User: What surface of the target does this binder cover? The target is a type 11 methyltransferase from the Parcubacteria group, and the design is a 70-residue minibinder.

Target: MNSWLDTILRWLRIRKIRPHLSEGVILCDIGCGPHAQLLRDFSAYIKEGIGIDKKIPESTEGNIVLRNAFVENELPIDSSSVDAVTLLAVLEHLERPVEILKEAKRALRPGGTLLITVPTIPNRYVGEFLAYRLKVIDEAEYRDHKRYYSKRLLSEHLREAGFDLAKAKMKYFELGMNLFAKISV

Starting binder: MTDEERQRYARSYARQFRKLMRLAGEPDASEDALAALFAGMFAEIEQPIPGNQEEQDALRDMLRQLAEDD

Backbone model:
Amino acid sequence: MNSWLDTILRWLRIRKIRPHLSEGVILCDIGCGPHAQLLRDFSAYIKEGIGIDKKIPESTEGNIVLRNAFVENELPIDSSSVDAVTLLAVLEHLERPVEILKEAKRALRPGGTLLITVPTIPNRYVGEFLAYRLKVIDEAEYRDHKRYYSKRLLSEHLREAGFDLAKAKMKYFELGMNLFAKISV
Amino acid sequence: MTDEERQRYARSYARQFRKLMRLAGEPDASEDALAALFAGMFAEIEQPIPGNQEEQDALRDMLRQLAEDD
Repeated sequence: MNSWLDTILRWLRIRKIRPHLSEGVILCDIGCGPHAQLLRDFSAYIKEGIGIDKKIPESTEGNIVLRNAFVENELPIDSSSVDAVTLLAVLEHLERPVEILKEAKRALRPGGTLLITVPTIPNRYVGEFLAYRLKVIDEAEYRDHKRYYSKRLLSEHLREAGFDLAKAKMKYFELGMNLFAKISV
Repeated sequence: MTDEERQRYARSYARQFRKLMRLAGEPDASEDALAALFAGMFAEIEQPIPGNQEEQDALRDMLRQLAEDD
């Protein structure tokens, strides 16, 4: 594999998220993937991790609880039960992203934090250029998405889910290919 | 966006891309050469065709922020 940029961008994603998680938080990673990689990487830092994904087996391993569920609407998580929720590269794949945002809001304790990453509208075109013209990212990263985001669209979805946009910060990162959002409840 | 704005944003983008190249241990590349490539890429994305106004707006918003952070 000669796609050095993929490695750097993944590392930048972790560096982007880390400062927004206080040590000792209860963290829910919605759409955690088949290996729950974020939760495993952060296991020593967090108090407890809850991973939800349709591709992950049910289990409890140390301070990490993994739940097998579709990320479509209602999630197997109690109201006001976590300090932080992550939705990293998830919303772009969902039929009903606003419903999952409502579930994230429901799960968060007062004062809790939602962290989001989504691919941007420019990513659709820039990613193609970087993959095929410069060959610095893997073509596999170029999978079909149901949507790409701008700050406007993500703000619209957050508002529809009941979040207060005055408490939201949004920033393009990873060469503008991703949008990061931090929202407090 | 104007040609002047596009060239300015492309230079900023090229500088940021070069920083990532250096971080990864990749061979150095000319900022001017990368800026020319990225300016061409942005111009291609910006071509006014039916239904692409949202793409043009999102590109400008993204590039403006990246340049402010540069």

Expert: Its three helices cover a largely hydrophobic patch, including the target's Trp4, Ile121, Pro122, Tyr125, Phe129, Tyr172 and Leu175, edged by lysines and arginines. All structures and outcomes here are computed, not measured, with binding predicted from a model's assessment of the interface. Each round mutates the template, the best binder so far.

User: What happens with Glu26 to Tyr, Phe38 to Trp and Glu55 to Leu together?

Expert: Predicted affinity decreases sharply. In the template, loop residue Glu26 rests on target Trp4, Phe38 in helix 2 grazes target Leu130 and Leu134, and Glu55 in helix 3 hydrogen-bonds to target Tyr125. Leucine cannot make that bond, but the variant has no reliable placement, and no single mutation can be blamed.

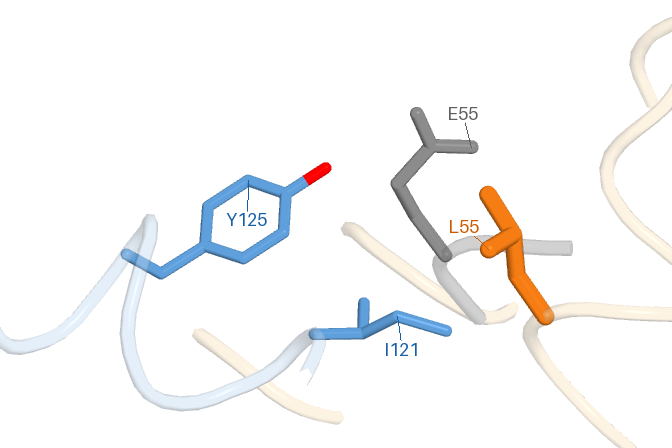
Glu55 to Leu beside target Ile121 and Tyr125, with the old side chain gray, the new one orange and target residues blue. These views use one predicted model apiece and draw its polar contacts as dashes; the discussion ignores those that don't recur across predictions.

User: And Phe17 to Leu, Phe38 to Leu and Met41 to Ile?

Expert: They bring a large decrease in predicted affinity, with no trustworthy pose. Phe17 in helix 1 had met target Trp4 and Val136, and Met41 in helix 2 target Val126 and Phe129. All three replacements remain hydrophobic, suggesting that shape matters too.

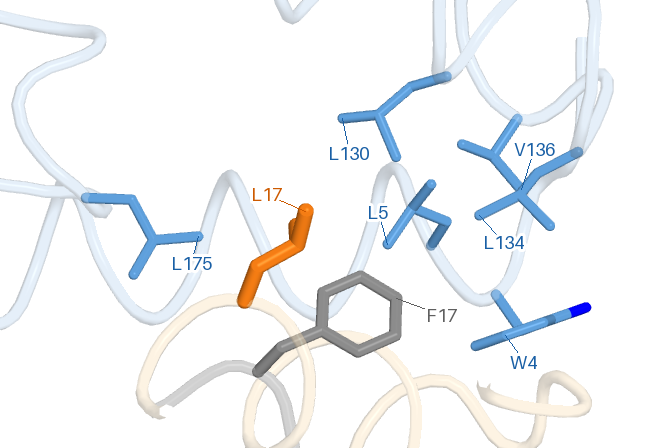
Phe17 to Leu, with target Trp4, Val136 and Leu175.

User: What about Met21 to Gln, in helix 1?

Expert: Predicted affinity increases, and this becomes the template. Both side chains lie against target Trp4, so the contacts do not explain the gain. A polar amide of similar length may better suit a partly exposed spot.

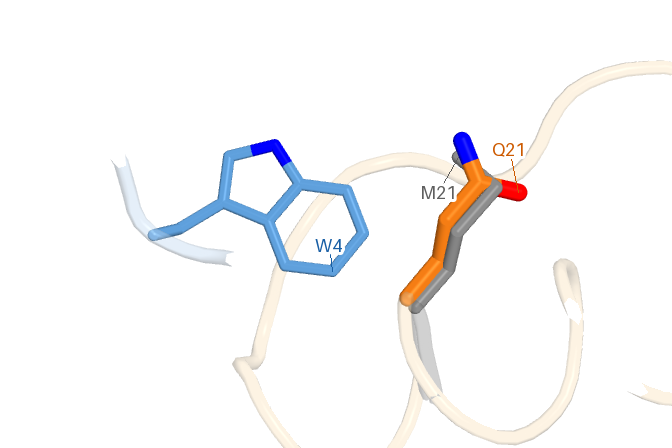
Met21 to Gln next to target Trp4.

User: How does Met62 to Leu, in helix 3, fare?

Expert: Predicted affinity falls steeply, and the binder's placement becomes uncertain. Methionine fits among target Pro122, Tyr172 and Gly176, where its flexible, unbranched chain may go places leucine cannot.

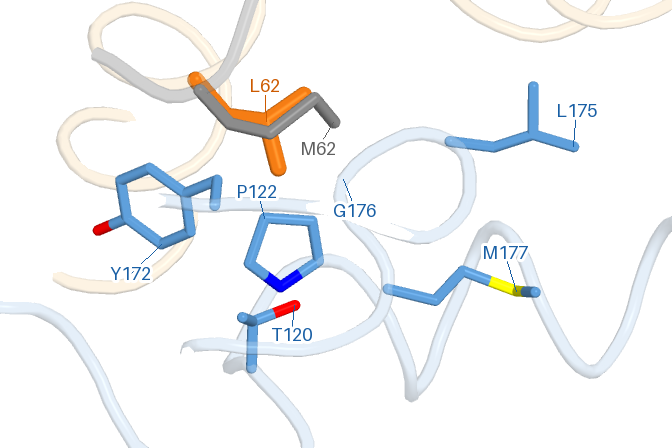
Met62 to Leu among target Pro122, Tyr172 and Gly176.

User: And Tyr13 to Val, in helix 1?

Expert: There is a large drop in predicted affinity, without a dependable pose. Tyrosine presses against target Leu175 and hydrogen-bonds to its backbone. Valine lacks the hydroxyl and probably the reach.

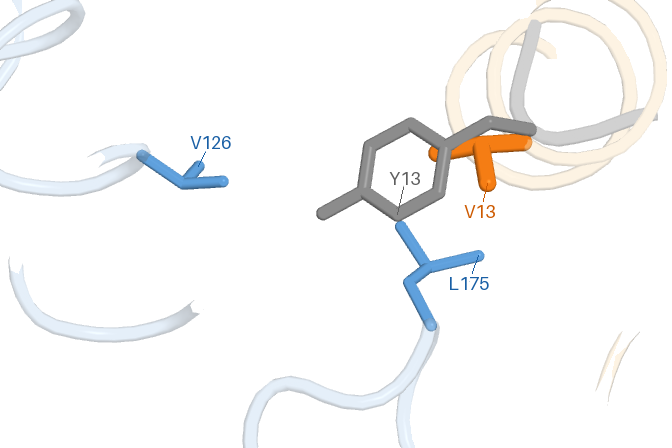
Tyr13 to Val near target Val126 and Leu175.

User: What does Phe17 to Ala do?

Expert: It greatly decreases predicted affinity, leaving no convincing complex. Alanine removes the ring that lay against target Trp4, so this aromatic packing appears important in itself.

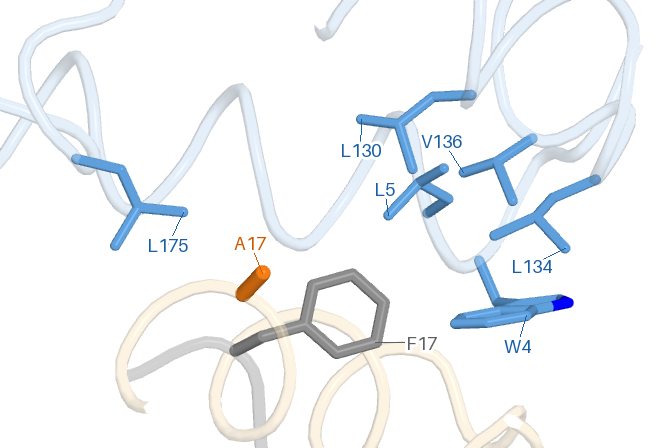
Phe17 to Ala, with target Trp4, Val136 and Leu175.

User: How about Glu54 to Ser, in helix 3?

Expert: Predicted affinity is far lower, and the pose is unresolved. The template's glutamate touches target Ile121 and hydrogen-bonds to target Ser150. Serine is polar too, but may be too short to reach them.

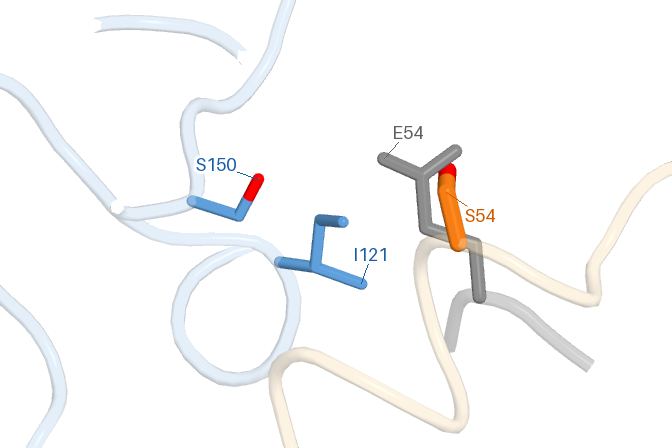
Glu54 to Ser beside target Ile121 and Ser150.

User: And Leu37 to Arg, in helix 2?

Expert: A steep decrease in predicted affinity follows, with no secure placement. Leucine only brushes target Phe129, so lost contact explains little. Putting a long, charged side chain beside a hydrophobic surface may be the greater cost.

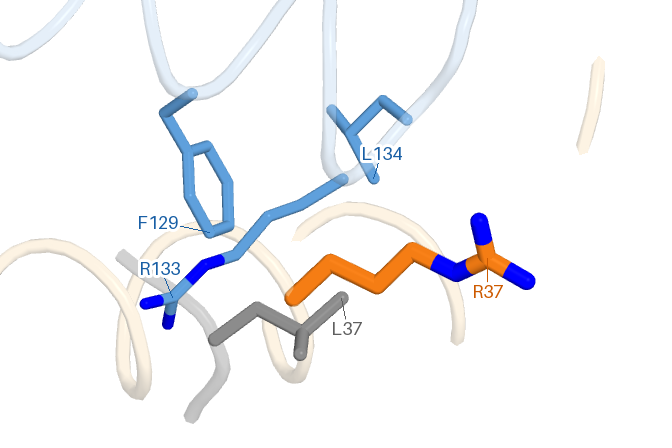
Leu37 to Arg near target Phe129, Arg133 and Leu134.

User: What comes of Tyr13 to Ile?

Expert: Predicted affinity drops heavily, and the model cannot settle the binder. Isoleucine is larger than valine, but likewise offers neither a ring nor a side-chain hydrogen bond to target Leu175.

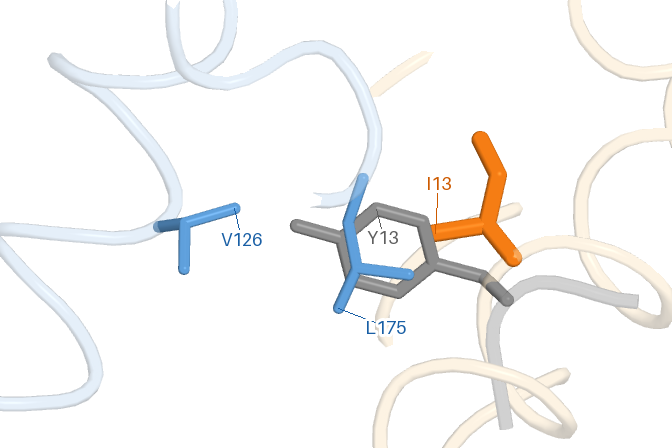
Tyr13 to Ile near target Val126 and Leu175.

User: And Tyr13 to Phe?

Expert: This also sharply decreases predicted affinity, with no reliable pose. Phenylalanine keeps the ring and loses only the hydroxyl. All three replacements thus point to the hydrogen bond with the backbone of target Leu175 as the likely requirement.

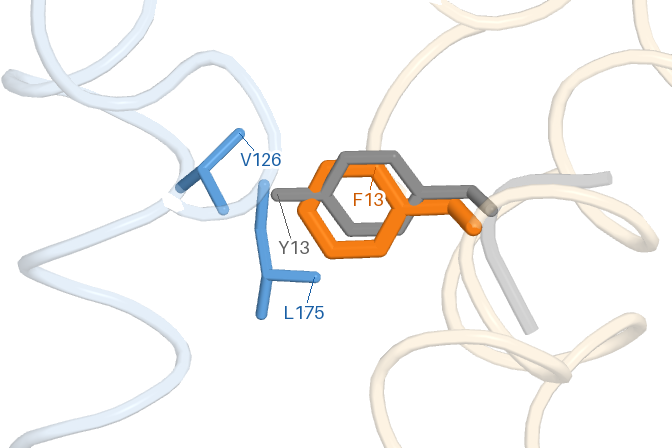
Tyr13 to Phe near target Val126 and Leu175.

User: What about Asp61 to Glu, in helix 3?

Expert: Predicted affinity is essentially unchanged, so the template stays. The longer acid keeps the hydrogen bond to target Tyr172 and adds packing against that residue and target Lys151. Extra contact does not necessarily improve a design.

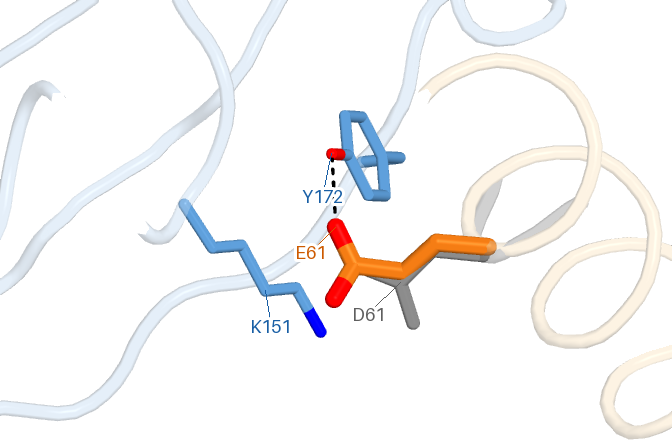
Asp61 to Glu beside target Lys151 and Tyr172.

User: How does a round with Gln21 to Met, Met41 to Gln and Ala58 to Arg turn out?

Expert: Predicted affinity decreases greatly, and the binder sits differently. Its residue 21 moves from target Trp4 to target Ile121, Pro122 and Ser150, while its residue 58, in helix 3, goes the opposite way. Gln41 leaves target Val126 and Phe129 to hydrogen-bond with the target backbone at Tyr172 and Leu175. Placing polar groups on a hydrophobic face may disfavor the original arrangement, though the effects cannot be separated.

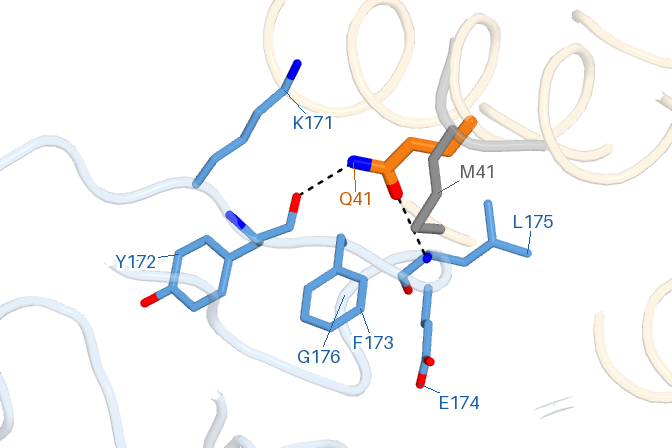
Met41 to Gln near target Tyr172, Phe173 and Leu175, with the old binder laid onto the new pose.

User: And Leu20 to Phe, in helix 1?

Expert: The loss of predicted affinity is large, and no clear pose emerges. Leucine nestles among target Trp4, Leu5 and Leu175, where a rigid ring may be too bulky.

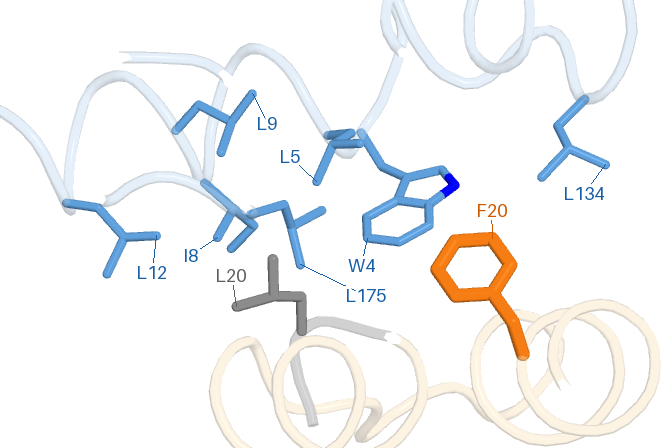
Leu20 to Phe among target Trp4, Leu5 and Leu175, with the variant laid onto the earlier pose.

User: What about Glu26 to Leu, Glu54 to Asp and Gln65 to Glu?

Expert: Together they decrease predicted affinity severely. Asp54 trades the old contacts for a salt bridge with target Arg152, and Glu65, in helix 3, forms bridges with target Lys151 and Lys171. However, Leu26 only skims target Trp4, binder Phe17 and Gln21 lose that ring, and binder Leu20 loses target Leu5. The new charge pairs apparently cannot offset the lost packing.

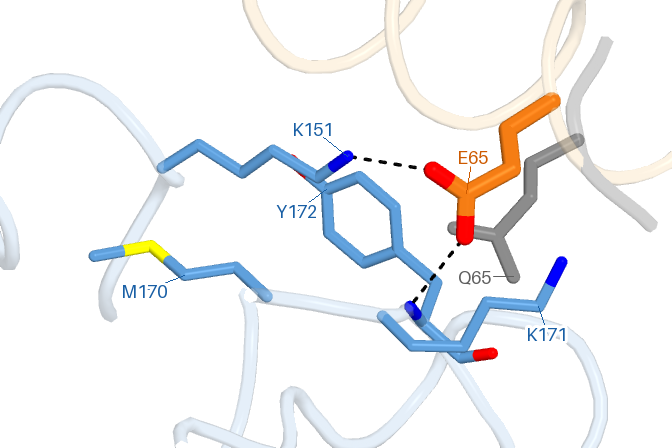
Gln65 to Glu beside target Lys151, Lys171 and Tyr172.

User: How does Leu20 to Glu do?

Expert: Predicted affinity plunges, leaving the placement in doubt. Burying a carboxylate among target Trp4, Leu5 and Leu175 would be costly. With the phenylalanine result, this suggests the site needs both leucine's shape and its hydrophobicity.

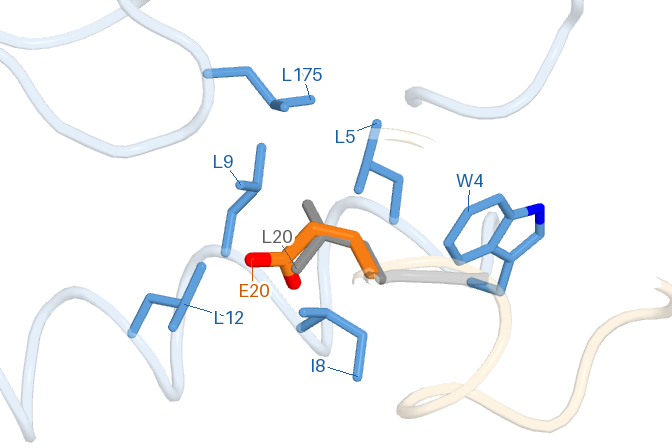
Leu20 to Glu among target Trp4, Leu5 and Leu175, with the variant laid onto the earlier pose.

User: And Leu23 to Tyr, in helix 1?

Expert: Predicted affinity decreases. Leucine sits against target Ile8, whereas tyrosine only grazes target Ile8 and Arg15, perhaps fitting less snugly. Elsewhere, binder Glu44 loses its salt bridge to target Arg133.

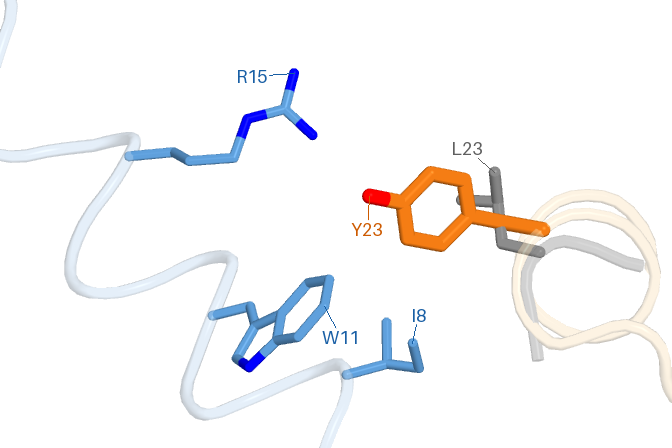
Leu23 to Tyr near target Ile8, Trp11 and Arg15.

User: What happens with Gln16 to His, Glu26 to Gln and Pro48 to Leu?

Expert: Predicted affinity increases, and all three join Gln21 in the template. His16 in helix 1 still just brushes target Leu175, and Gln26 stays on target Trp4. In helix 2, Leu48 reaches target Tyr125, where proline had no lasting contact. Binder Phe17, Ile45 and Ile49 gain contact with target Leu175, Val126 and Tyr125, respectively, though binder Ala58 loses target Pro122 and binder Asp61 its hydrogen bond. Broader hydrophobic packing may explain the gain, but the credit belongs to the set.

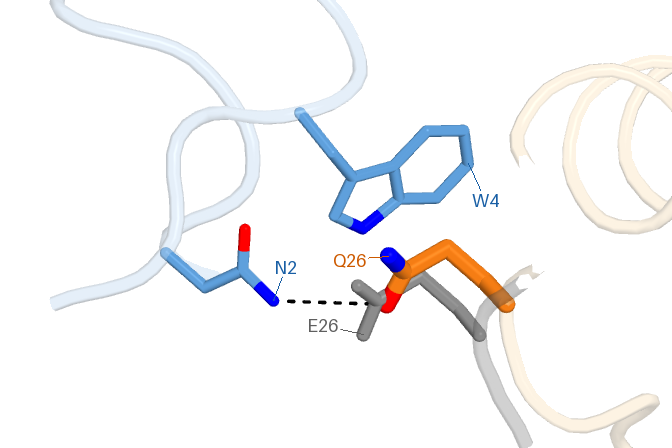
Glu26 to Gln beside target Asn2 and Trp4.

User: And Pro50 to Lys, in the loop after helix 2?

Expert: An increase in predicted affinity makes this the template. Neither residue has a steady partner on the target, so contacts offer no explanation. Replacing proline might let the loop relax.

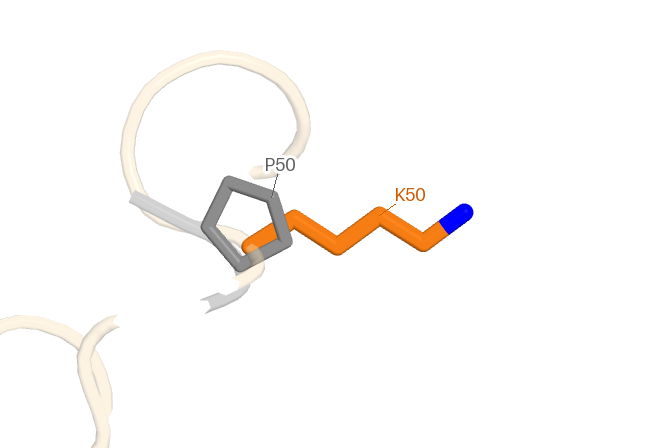
Pro50 to Lys, with no target residue close enough to draw.

User: Which design is best overall?

Expert: The one carrying Gln16 to His, Met21 to Gln, Glu26 to Gln, Pro48 to Leu and Pro50 to Lys. Its predicted affinity is far above the starting binder's, and its interface is modelled with confidence.

Final binder: MTDEERQRYARSYARHFRKLQRLAGQPDASEDALAALFAGMFAEIEQLIKGNQEEQDALRDMLRQLAEDD

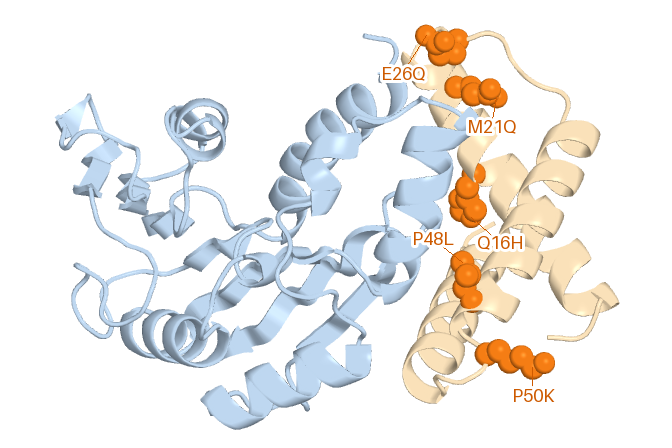
The whole final complex, with the target pale blue, the binder pale orange and side chains that differ from the start as orange spheres.

User: What does this target want from a binder?

Expert: In helix 1, the predictions favor Tyr13, with its hydroxyl on the backbone of target Leu175, and aromatic Phe17 and aliphatic Leu20 against target Trp4 and Leu175. Neutral, polar Gln21 suits the spot beside that tryptophan.

Around helix 2, they favor hydrophobic side chains at binder positions 37, 41, 45, 48 and 49, covering target Tyr125, Val126 and Phe129, although only position 37 is tested alone. In helix 3, they favor long Glu54 beside target Ile121 and flexible Met62 between target Pro122 and Tyr172. Binder Glu44, Glu55 and Asp69 add salt bridges to target Arg133, Arg124 and Lys171, respectively.

The predictions argue against removing the binder's Tyr13 hydroxyl, shrinking its Phe17 or Glu54, reshaping its Leu20, Leu23 or Met62, putting charge on its hydrophobic face, or trading packing around target Trp4 for extra salt bridges.